Side-chain swaps in a minibinder against the PHLDB2 PH domain

The target was the PH domain of human Pleckstrin homology-like domain family B member 2.

Target sequence: EKTCRGFLIKMGGKIKTWKKRWFVFDRNKRTFSYYADKHETKLKGVIYFQAIEEVYYDHLKNANKSPNPLLTFSVKTHDRIYYMVAPSPEAMRIWMDVIVTGAE

Starting binder sequence: MKSEARIALILFEDIFGGRMPGSSLRFKKVNGRFKPELEAKNSEILKEFEERLEEEIEEEKRKQQQ

All structures and outcomes described here were computed, and none was measured experimentally.

Swapping arginine 6 to methionine probably left the binder holding the target more tightly, according to the prediction. From the binder's first helix, the arginine had formed a salt bridge with target Asp97 and touched Thr101. Methionine instead lay against Arg93, Ile94 and Asp97 of the target helix, while binder Ser3 gained a hydrogen bond to that aspartate. A flexible, nonpolar side chain apparently suited this patch better than a charge. This mutant became the template.

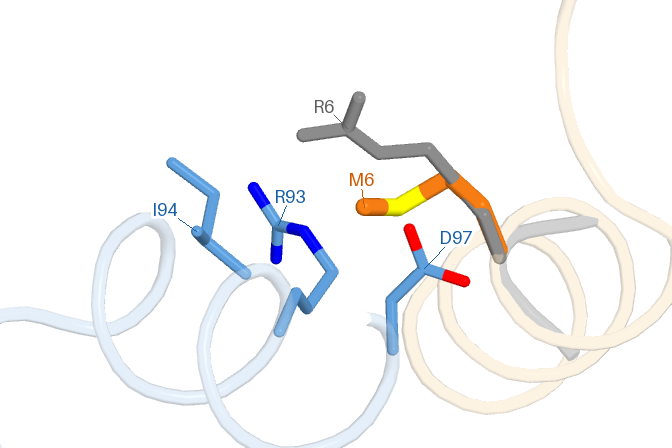
Arginine 6 to methionine, with the old binder laid onto the new pose, the old side chain gray, the new one orange, and target Arg93, Ile94 and Asp97 blue. In every panel, a dashed line is a polar contact in that particular model; the text follows the consensus of the predictions, so the two can differ.

For leucine 9 to tyrosine, phenylalanine 12 to methionine and serine 23 to alanine, the model expected binding to fall sharply. The leucine had rested against target Arg93, Met96 and Asp97, and tyrosine traded Asp97 for Met92. The other swapped positions kept their partners, so I suspected a poorly fitting ring at position 9, though the swaps were not separated.

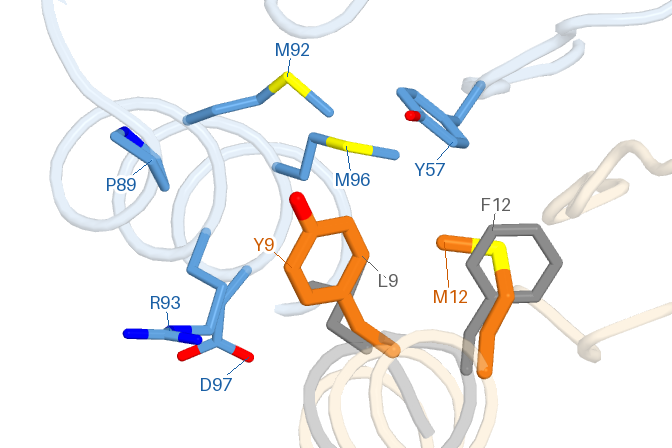
Leucine 9 to tyrosine and phenylalanine 12 to methionine, near target Tyr57, Met92, Arg93 and Met96.

With serine 3 to leucine, leucine 9 to phenylalanine, isoleucine 10 to leucine and arginine 26 to isoleucine in place, predicted binding was far weaker than the template's. On the binder's first strand, Ile26 still touched target Tyr56 but could not replace the arginine's salt bridges to Glu54 and Asp58. Binder positions 3 and 9 both lost target Asp97, and closer contact between binder Leu10 and target Arg93 evidently did not compensate.

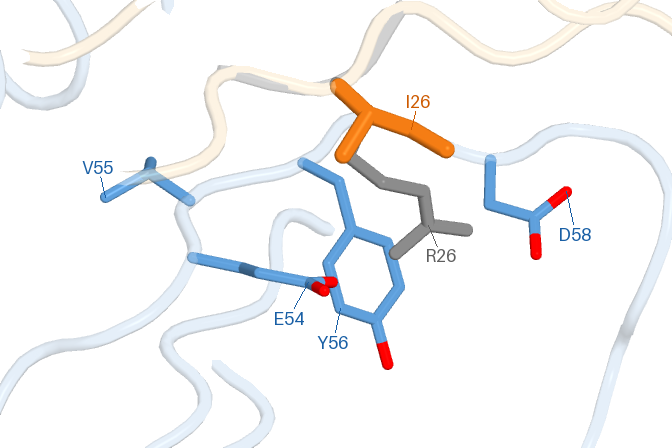
Arginine 26 to isoleucine, near target Glu54, Tyr56 and Asp58.

Modeling suggested that, upon swapping glycine 17 to histidine, the binder roughly retained its affinity. Neither residue at this loop position made lasting contact with the target. Binder Phe12 and Phe16 picked up target His59 without evident benefit, and the template stayed unchanged.

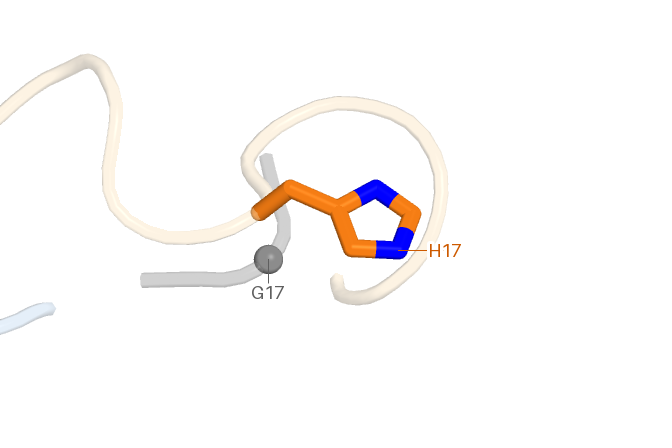
Glycine 17 to histidine, with no target residue near enough to draw.

Changing proline 21 to threonine kept computed binding about steady. Both residues only grazed target His59 from the binder's loop, so there was presumably little to gain or lose. The swap was not kept.

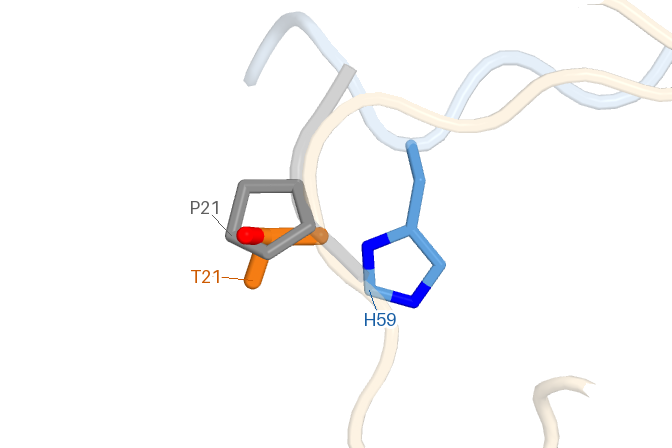
Proline 21 to threonine, beside target His59.

Together, leucine 9 to tyrosine, isoleucine 10 to lysine, glycine 32 to tyrosine and phenylalanine 34 to asparagine probably left the binder far less tightly bound, as modeled. No reliable arrangement of the complex emerged, so the new contacts could not be read. In the template, Phe34 on the binder's second strand had nestled among target Ile52, Val100, Ala103 and Glu104. A small polar amide would plausibly fill that largely hydrophobic site badly, although any of the swaps could have contributed.

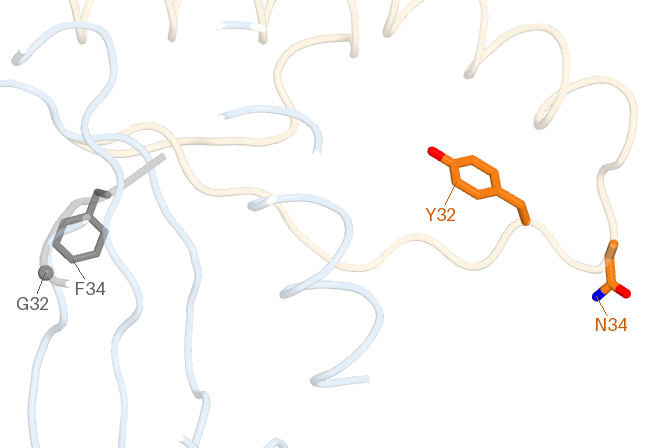
Phenylalanine 34 to asparagine and glycine 32 to tyrosine, with the old binder laid onto the new pose and no target residue near enough to draw.

For methionine 6 to lysine, proline 21 to histidine, arginine 26 to tryptophan and lysine 28 to arginine, the model expected a steep drop in binding. Binder Lys6 paired with target Asp97 much as the original arginine had, giving up Arg93 and Ile94. The tryptophan hydrogen-bonded to target Glu54, but the salt bridges from position 26 were gone. These losses seemed to outweigh a hydrogen bond from binder His21 to target His59 and a salt bridge from binder Arg28 to target Glu54.

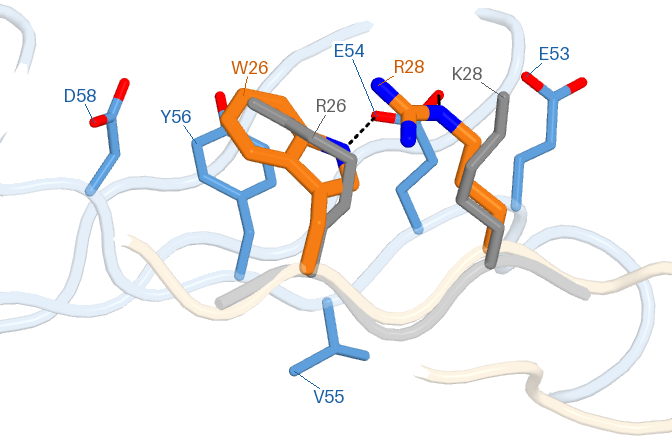
Arginine 26 to tryptophan and lysine 28 to arginine, near target Glu54, Tyr56 and Asp58.

With methionine 20 to aspartate, leucine 46 to valine and glutamine 65 to alanine in place, predicted binding was about the same as the template's. Binder position 20 merely brushed target His59 before and after, and the other two sat in the second helix, out of contact with the target. The template was retained.

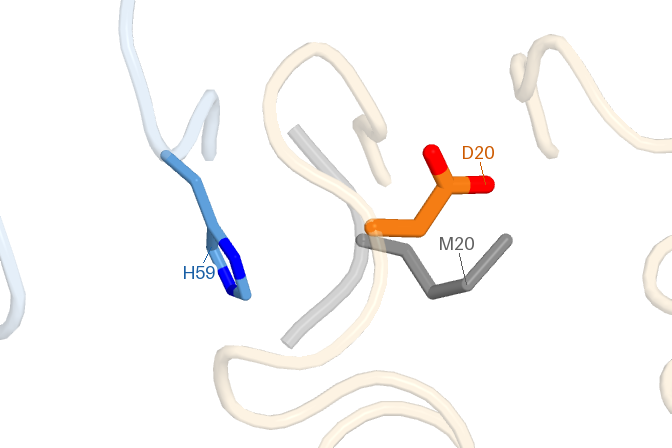
Methionine 20 to aspartate, beside target His59.

Modeling suggested that the binder lost affinity upon swapping isoleucine 10 to alanine. The isoleucine had only skimmed target Arg93, so its own contact hardly explained the loss. However, binder Ala5, Met6 and Leu9 lost touch with target Val100, Ile94 and Asp97, respectively, hinting that the shorter side chain changed how the helix sat.

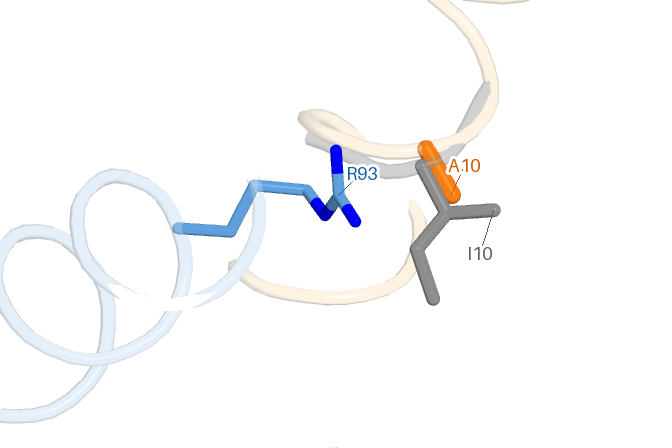
Isoleucine 10 to alanine, beside target Arg93.

Combining leucine 9 to histidine, arginine 26 to lysine and arginine 33 to tyrosine greatly lowered computed binding. The histidine hydrogen-bonded to target Tyr57 but left Met96 and Asp97, while the lysine kept the salt bridge to target Glu54 and missed Asp58. The new tyrosine leaned on target Glu104. Lost nonpolar packing at binder position 9 was one plausible cause.

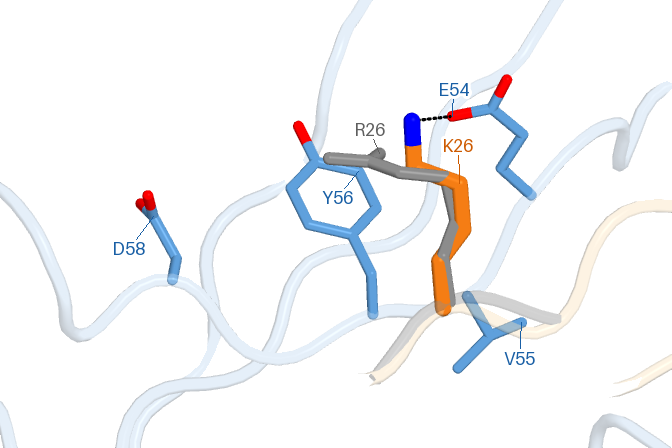
Arginine 26 to lysine, near target Glu54, Tyr56 and Asp58.

Serine 3 to arginine, methionine 6 to lysine and proline 21 to leucine probably loosened binding a great deal, going by the prediction. The arginine and lysine formed salt bridges with target Glu104 and Asp97, respectively, and the leucine reached target His59 and Leu70. Gone were the serine's hydrogen bond and the methionine's packing against target Arg93 and Ile94. Again, added charge pairs seemed a poor exchange along this helix.

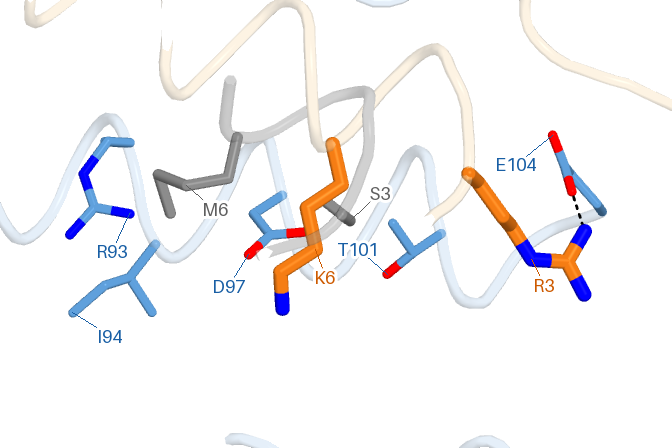
Methionine 6 to lysine and serine 3 to arginine, near target Arg93, Ile94, Asp97 and Glu104.

For leucine 9 to tryptophan, glycine 18 to serine and lysine 29 to threonine, the model expected binding to fall heavily. Tryptophan spread onto target Tyr57 and Met92 but left Asp97, and serine lacked the glycine's backbone hydrogen bond to target His59. Threonine preserved the strand pairing with target Glu53, yet was presumably too short to make the lysine's hydrogen bonds to the backbone of target Phe49 and Ile52.

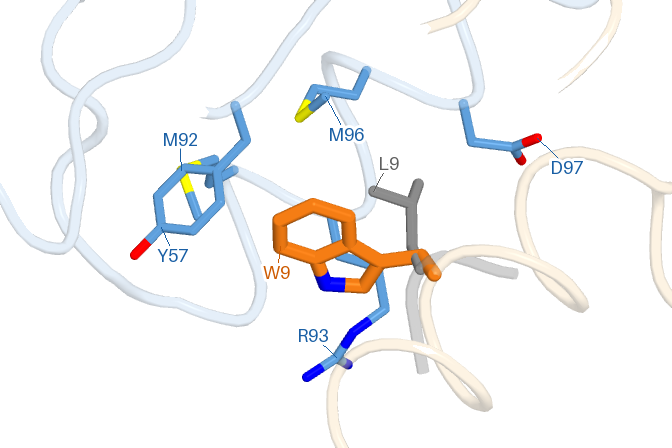
Leucine 9 to tryptophan, near target Tyr57, Met92, Arg93 and Met96.

With leucine 9 to alanine, glutamate 13 to glutamine and phenylalanine 27 to tyrosine in place, predicted binding was much weaker than the template's. Alanine reached only target Arg93, letting go of Met96 and Asp97. The glutamine hydrogen-bonded to target Arg93, and the tyrosine added packing against target Val55 and Met96. Underfilling position 9 could explain the result, as could placing a hydroxyl in the greasy surroundings of position 27.

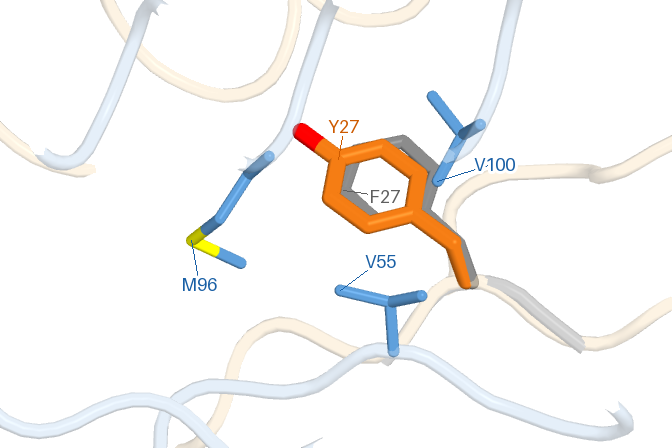
Phenylalanine 27 to tyrosine, near target Val55, Met96 and Val100.

Modeling suggested that, upon swapping leucine 9 to histidine, glycine 22 to threonine and serine 23 to threonine, the binder lost much of its affinity. Histidine exchanged target Asp97 for Met92, and binder position 23 lost its backbone pairing with target His59. Adjacent branched threonines may have distorted the loop leading into the strand, compounding a poor fit at position 9.

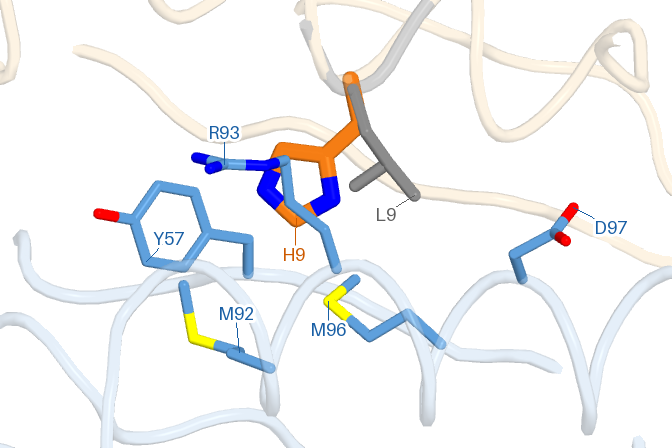
Leucine 9 to histidine, near target Met92, Arg93, Met96 and Asp97.

Combining glycine 17 to histidine, methionine 20 to aspartate, lysine 29 to arginine and glutamate 48 to lysine raised computed binding slightly. The arginine kept the lysine's hydrogen bonds to the backbone of target Phe49 and Ile52 and also reached that of Ala103. A guanidinium group can serve several carbonyls at once, and the other swapped residues had little or no target contact, so binder Arg29 was the likeliest contributor, though never tested alone. This mutant became the template.

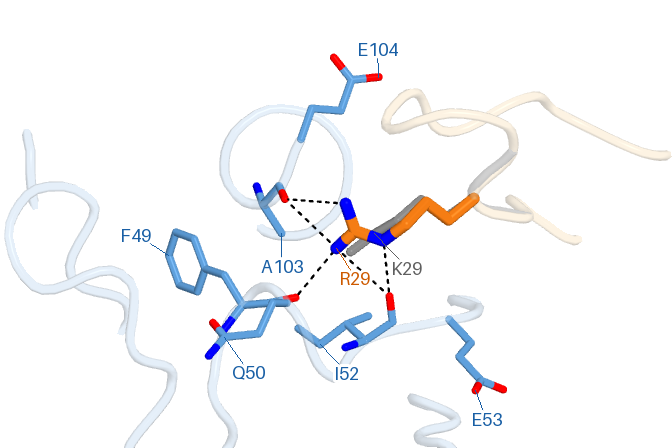
Lysine 29 to arginine, near target Phe49, Ile52, Glu53 and Ala103.

Methionine 1 to phenylalanine, proline 36 to valine and leucine 46 to valine probably tightened binding, by the model's estimate. None of these positions steadily touched the target, and the contacts offered little explanation beyond a new backbone hydrogen bond between binder Asp20 and target His59. Valine generally suits a strand better than proline, so the binder's second strand may have been steadied. All three swaps entered the template.

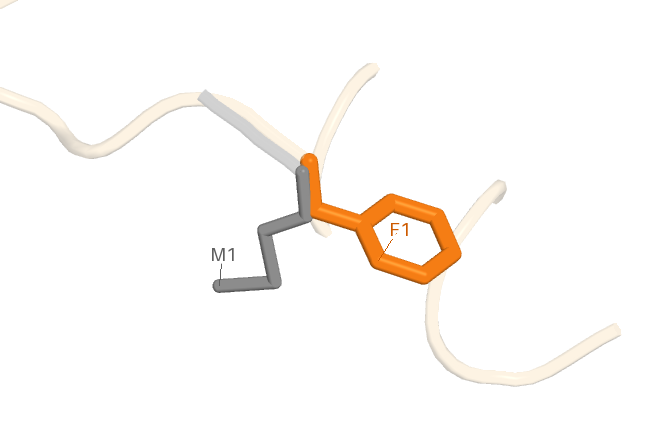
Methionine 1 to phenylalanine, with no target residue near enough to draw.

For isoleucine 10 to glutamate, glycine 18 to tyrosine and isoleucine 45 to leucine, the model expected binding to rise a little. The glycine had offered only a backbone hydrogen bond to target His59, which came and went between mutants, whereas tyrosine settled against target Tyr57 and Met92. Covering that hydrophobic surface may have supplied the gain, although the swaps came together. The glutamate hardly reached target Arg93, and the leucine stayed out of the interface. This mutant became the template.

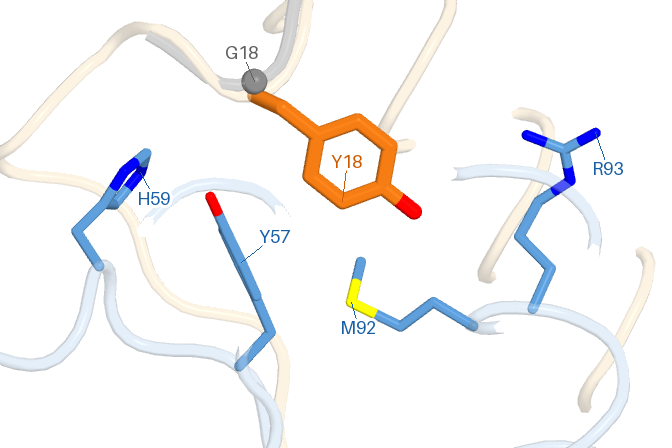
Glycine 18 to tyrosine, near target Tyr57, His59 and Met92.

With leucine 9 to tryptophan, leucine 25 to phenylalanine and lysine 28 to glutamine in place, predicted binding was weaker than the template's. The tryptophan took up target Tyr57 and Met92 while binder Tyr18 lost both, suggesting that the rings competed for one surface. Binder positions 25 and 28 kept their contacts, and a new salt bridge from binder Glu10 to target Arg93 did not rescue the mutant. The swaps were dropped.

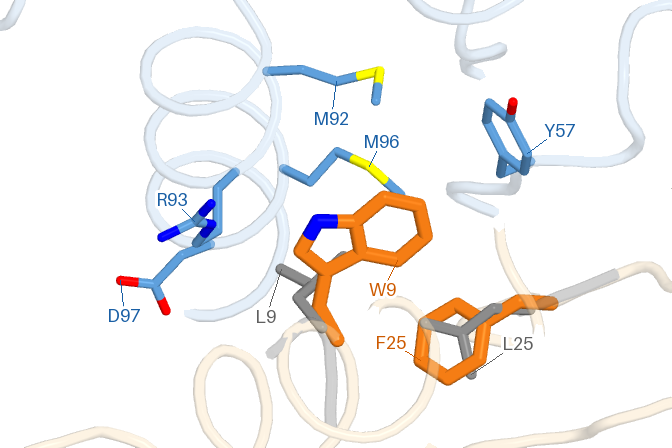
Leucine 9 to tryptophan and leucine 25 to phenylalanine, near target Tyr57, Met92, Arg93 and Met96.

The best design overall was therefore the template that had acquired Glu10, Tyr18 and Leu45, on top of Phe1, Met6, His17, Asp20, Arg29, Val36, Val46 and Lys48. It was predicted to bind far better than the starting design, and its interface was modeled with confidence.

Final binder sequence: FKSEAMIALELFEDIFHYRDPGSSLRFKRVNGRFKVELEAKNSELVKKFEERLEEEIEEEKRKQQQ

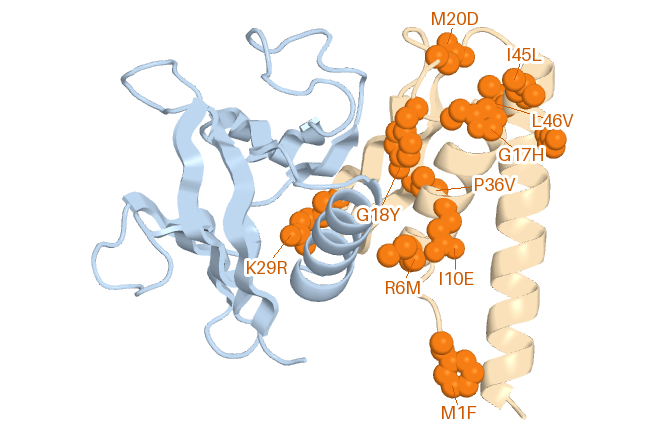
The whole final complex, with the target pale blue, the binder pale orange and side chains that differ from the start as orange spheres.

The predictions favored a binder that paired a strand with the target's strand, through backbone hydrogen bonds from binder Leu25, Phe27 and Arg29 to target Tyr57, Val55 and Glu53, and laid a helix along the target's helix. That binder helix did best with methionine at 6 and leucine at 9, together covering target Arg93, Ile94, Met96 and Asp97, with serine at 3 bonding to the aspartate. Arginine was favored at binder position 26, facing target Glu54, and more tentatively at 29, facing backbone carbonyls. Aromatic rings suited binder positions 27 and 34, around target Val100, and 12 and probably 18, beside target Tyr57.

The predictions argued against a positive charge at binder position 6 and alanine at 10. They also disfavored rings or alanine at 9, replacing the arginine at 26, and short polar residues at 29 or 34, although those swaps were only ever seen alongside others.